# Reading a minibinder's interface with an ABM domain

A lone phenylalanine stood among the aliphatic and polar side chains of the binding site on the target, an ABM domain-containing protein. A 65-residue minibinder was modelled with its second helix lying across this site.

Target sequence: MITIVAKFIVHKGQESAFLKLIEELGEASRAEDGNIEYVLHKKVDDPSTYCLIEKWKDQAAIDFHNNTPHFTGTVPKIVELAEVSIDLYEPV

Starting binder sequence: MSIAELKQELKELKVDLKQYQKEFAENPGDGRLGTLLNGAIIITEVKIPRTKREIAQKKKTEGNQ

Every structure and every effect on binding described here was computed, not measured. Each candidate added a mutation to the best binder so far, called the reference, and was compared with it. The starting design was the first reference.

## The start of the binding helix

The first candidate, T35V, replaced binder Thr35, which hydrogen-bonded to target Gln59 and rested against Ile62 and Leu88. The predicted interaction lost much of its strength, and no reliable binding arrangement emerged. Valine has nearly the shape of threonine but lacks its hydroxyl, which pointed to the hydrogen bond as the missing piece.

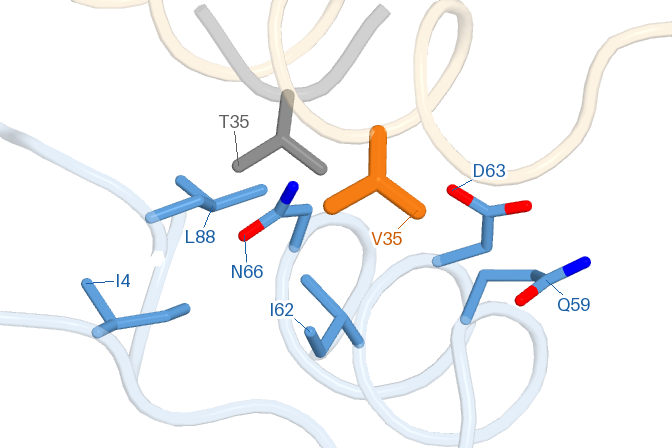
T35V, with the old side chain in gray, the new one in orange and target residues, including Gln59, Ile62 and Leu88, in blue. Each close-up shows one of several predicted models, with close polar atoms joined by dashes; the description keeps to bonds found in a majority of the models.

R32Q changed binder Arg32, which lay against target Leu88 and formed a salt bridge with Glu90. There was reason to expect far weaker binding. The binder's placement became uncertain, perhaps because glutamine, shorter and neutral, could not sustain the salt bridge.

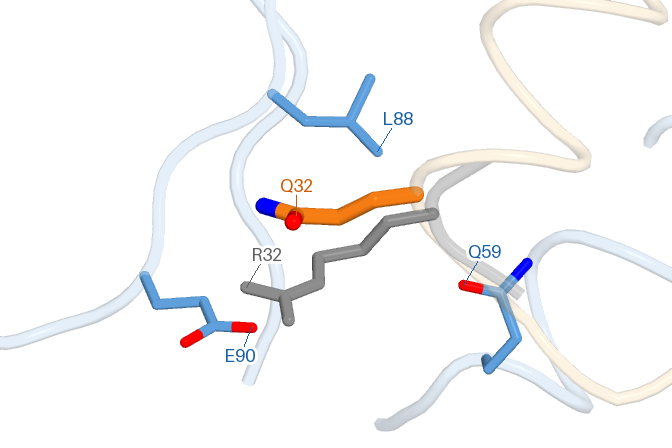
R32Q, overlaid on the reference pose, with target Gln59, Leu88 and Glu90.

R32W exchanged the same arginine for tryptophan. The substitution sharply reduced predicted affinity and left no dependable contacts to inspect. A large ring might have covered target Leu88, but it offered Glu90 no countercharge.

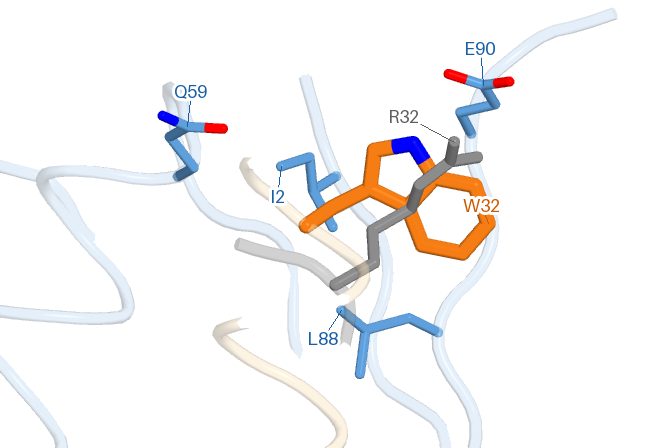
R32W with target Ile2, Gln59, Leu88 and Glu90.

L36F altered binder Leu36, which sat on the target's strand residues Ile86 and Leu88. With this mutation, affinity was expected to fall steeply. No convincing complex formed, and a rigid ring may have fitted poorly where the smaller leucine had nestled.

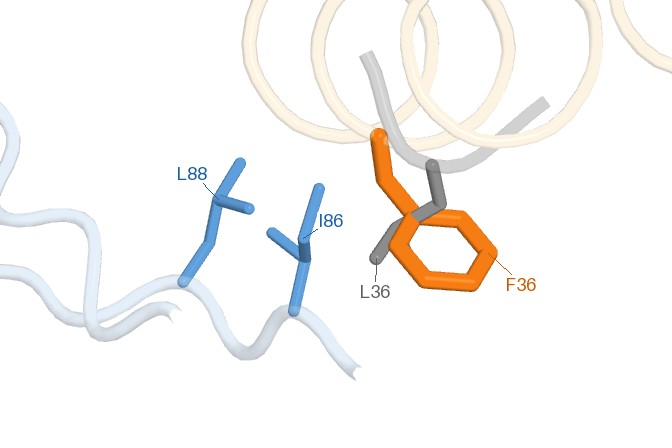
L36F with target Ile86 and Leu88.

G31T added a side chain at binder Gly31, whose backbone hydrogen-bonded to target Gln59. I read the prediction as a large loss for binding. The geometry was unresolved, but a branched side chain could have obstructed the backbone's close approach.

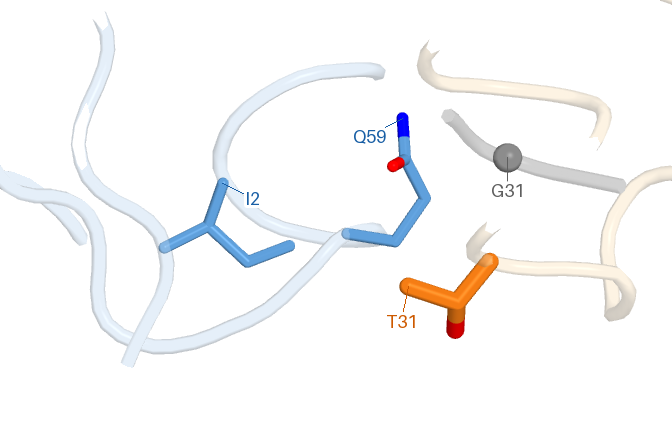
G31T with target Ile2 and Gln59.

R32F put phenylalanine in place of the binder arginine that spanned target Leu88 and Glu90. The modelled interaction was far weaker than the reference's, with no trustworthy pose. As with tryptophan, hydrophobic surface apparently could not stand in for a long, charged side chain.

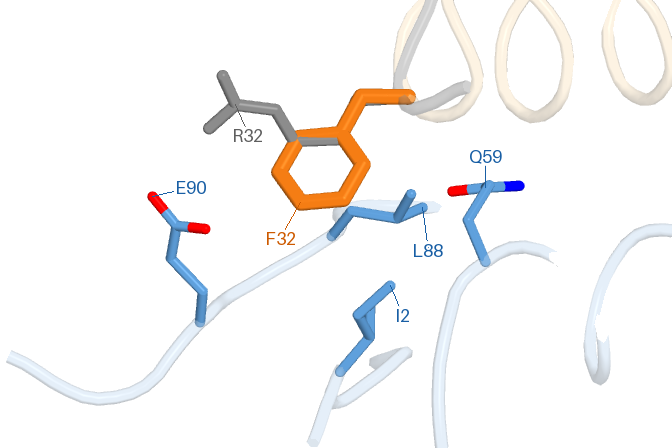
R32F with target Ile2, Gln59, Leu88 and Glu90.

## The hydrophobic patch and the polar edge

I42T changed binder Ile42, the partner of the site's phenylalanine, target Phe71. There were grounds to expect weaker binding. The binder could not be placed with confidence, and the smaller, more polar threonine probably covered the ring less well.

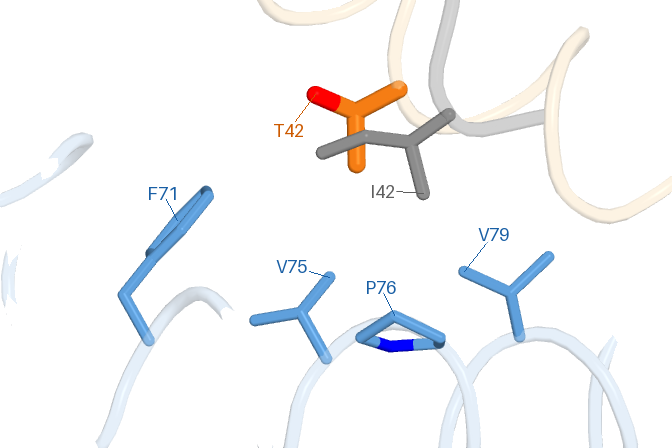
I42T with target Phe71, Val75, Pro76 and Val79.

R32E reversed the charge of the binder residue paired with target Glu90. The mutation greatly reduced computed affinity, and the complex was poorly defined. Repulsion between carboxylates may have contributed, although neutral replacements had also fared badly without it.

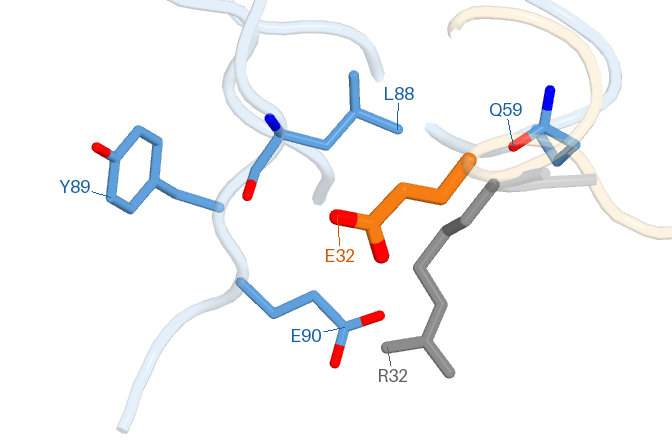
R32E, overlaid on the reference pose, with target Gln59, Leu88, Tyr89 and Glu90.

T35A shortened binder Thr35, the neighbor of target Gln59, Ile62 and Leu88. With alanine there, affinity was predicted to drop sharply, and no clear pose remained. Alanine gave up both bulk and the hydroxyl, but valine had already suggested that bulk alone was insufficient.

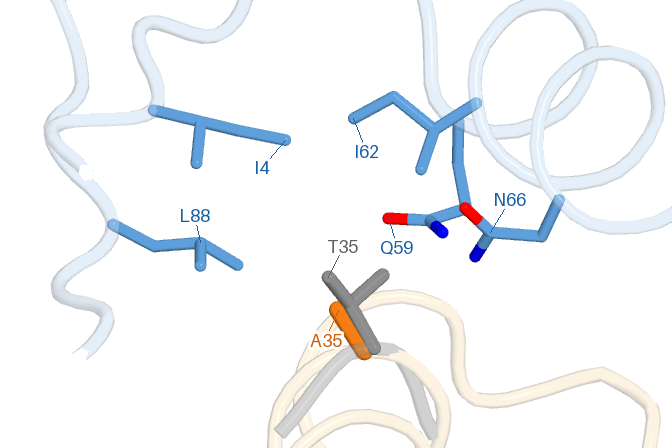
T35A, overlaid on the reference pose, with target residues including Gln59, Ile62 and Leu88.

V46Q replaced binder Val46, which was tucked against target Pro76, Val79 and Glu80. As I saw it, this was a major predicted loss for binding. The new contacts could not be established, but a long polar amide seemed ill suited to the nonpolar proline and valine.

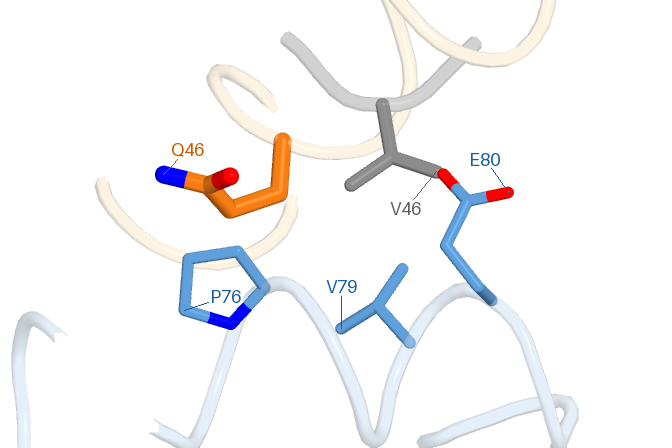
V46Q with target Pro76, Val79 and Glu80.

I43R introduced arginine at binder Ile43, which touched target Val79. The computed interaction lost strength against the reference, and its geometry was in doubt. Holding a charge against a hydrophobic surface probably cost hydration with little in return.

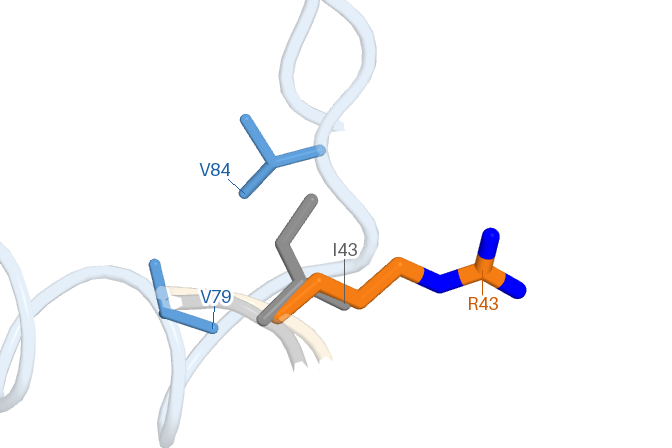
I43R, overlaid on the reference pose, with target Val79 and Val84.

R32P placed proline where binder Arg32 had met target Leu88 and Glu90. Much weaker binding was to be expected, and the binder found no settled position. Proline can disturb a helix, but the absent positive charge, common to every replacement here, was the simpler explanation.

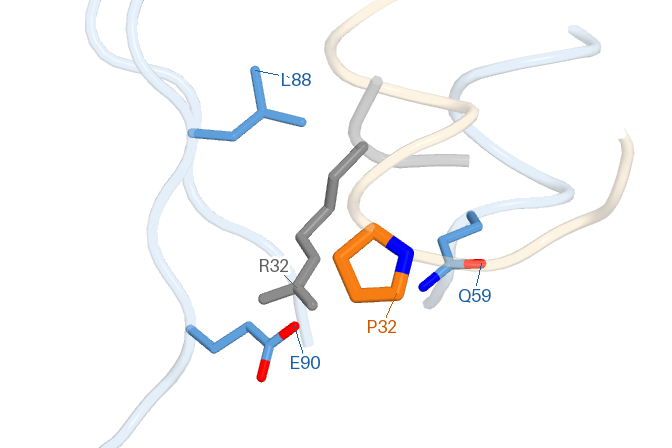
R32P with target Gln59, Leu88 and Glu90.

G31N put asparagine at binder Gly31, the backbone partner of target Gln59. The substitution cut predicted affinity severely and yielded no reliable arrangement. Taken with the threonine result, this suggested little room for a side chain, even a polar one.

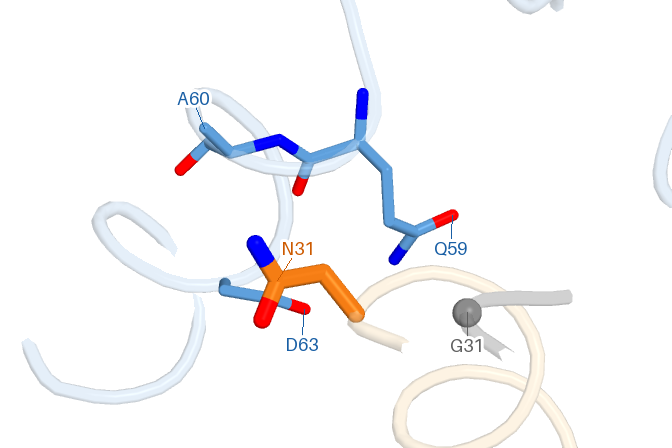
G31N, overlaid on the reference pose, with target Gln59, Ala60 and Asp63.

## The flank and middle of the helix

G34R changed binder Gly34, which had no consistent contact with the target. With this mutation, affinity was predicted to increase greatly, and the candidate became the reference. Arg34 made no consistent contact either, so the contacts did not explain the result. Replacing a flexible glycine may have steadied the helix, or the added positive charge may have suited the acidic target from a distance.

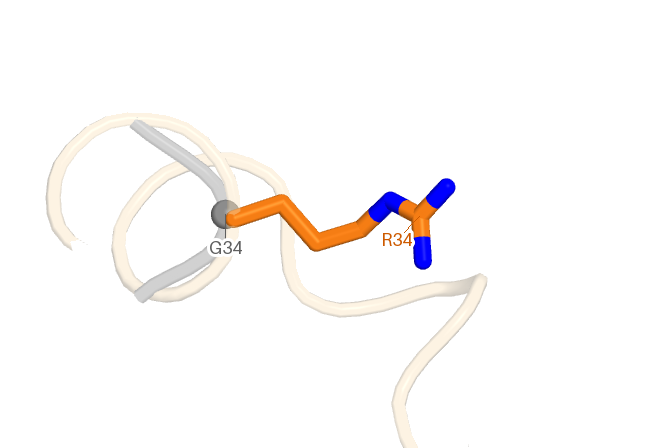
G34R, with no target residue near enough to be drawn.

I43L, made on the reference carrying G34R, altered binder Ile43, which now touched target Val79 and Val84. I took the computed outcome as a large loss for binding. Leu43 reached the same residues, so the contacts alone gave no explanation. Since arginine had also been disfavored, isoleucine's particular shape may have mattered along with its hydrophobicity.

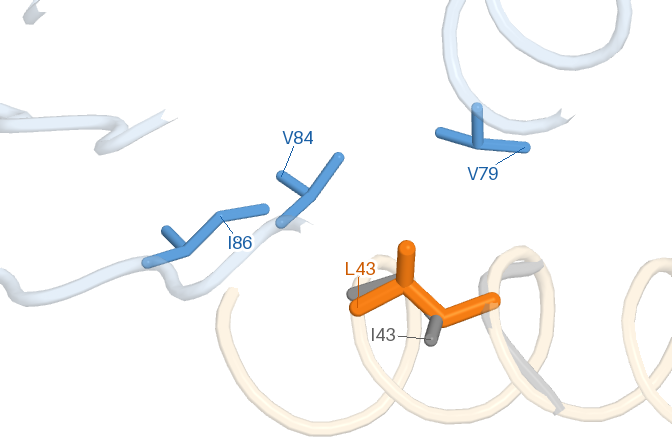
I43L with target Val79, Val84 and Ile86.

G39M replaced binder Gly39, which only grazed target Ile86. The modelled interaction gained strength over the reference, and G34R+G39M was carried forward. Met39 lay against target Val75 and Ile86, while a salt bridge from binder Arg53 to target Glu80 disappeared. The flexible, nonpolar side chain probably filled a gap between the target's helix and strand, outweighing that loss.

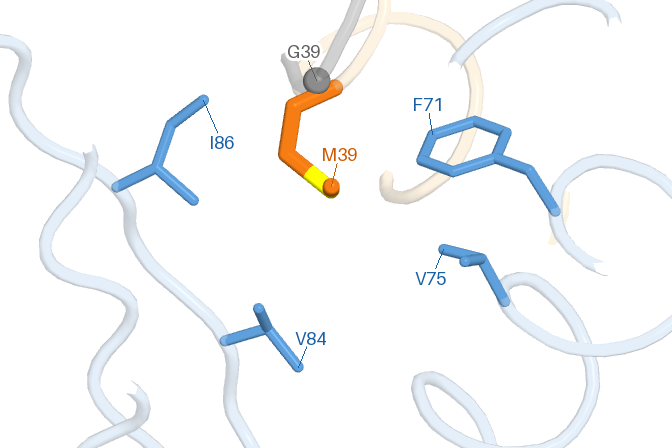
G39M with target Phe71, Val75, Val84 and Ile86.

## The far end of the helix

V46Y put tyrosine at binder Val46, beside target Pro76, Val79 and Glu80. There was reason to expect far weaker binding than with G34R+G39M alone. Tyr46 met target Val75, Pro76 and Val79, and the binder shifted. Its Met39 gained contact with target Ile4 and Ile62, but its Glu9 approached the like-charged target Glu83. Binder Gly31 and Thr35 lost their hydrogen bonds to target Gln59, and binder Arg32 left target Leu88. The ring seemed to lever the helix out of place, so this spot, which had also disfavored glutamine, probably needed a compact residue.

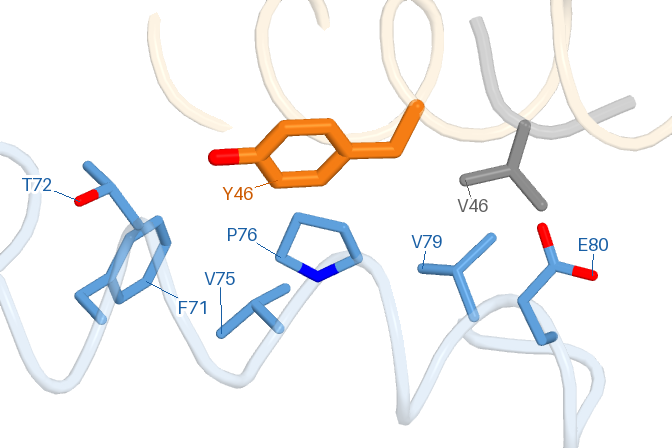
V46Y with target residues including Val75, Pro76, Val79 and Glu80.

K47A changed binder Lys47, which formed a salt bridge with target Glu83 in the reference. The mutation was roughly neutral for predicted affinity and was not kept. Ala47 had no lasting target contact, suggesting that the bridge contributed little, as is common for ion pairs exposed to water.

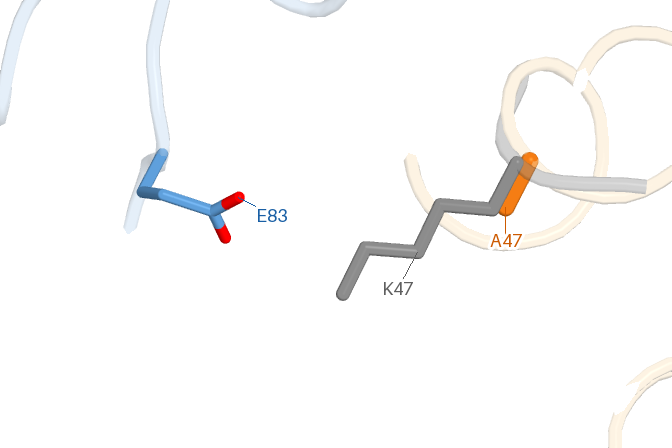
K47A with target Glu83.

## The interface as a whole

The best design was G34R+G39M, predicted to bind far better than the starting binder.

Final binder sequence: MSIAELKQELKELKVDLKQYQKEFAENPGDGRLRTLLNMAIIITEVKIPRTKREIAQKKKTEGNQ

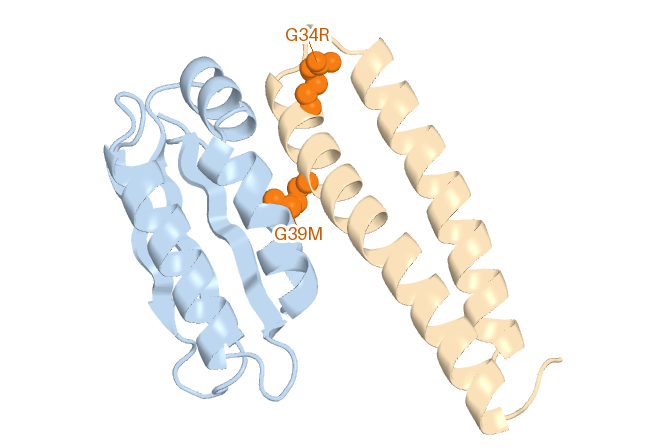
The final complex, with the target in pale blue, the binder in pale orange and the side chains from G34R+G39M as orange spheres.

At the start of the binding helix, the predictions favored precise polar contacts: binder Gly31 and the hydroxyl-bearing Thr35 facing target Gln59, and the long, positive Arg32 reaching target Glu90 while resting on Ile2 and Leu88. Further along, they favored closely fitted aliphatic side chains. Binder Leu36 covered target Ile86, and Ile42 met target Phe71, Val75 and Pro76. Binder Ile43 lay on target Val79 and Val84, with the compact Val46 against target Pro76, Val79 and Glu80.

The predicted gains came at glycines that had made little or no contact, with arginine preferred at binder position 34 and a flexible, hydrophobic methionine at 39. The charge of binder Lys47 appeared optional. The predictions argued against adding a side chain at binder position 31, replacing Arg32 or Thr35, putting aromatic rings at 36 or 46, introducing polar residues at 42, 43 or 46, and even changing the branching of Ile43.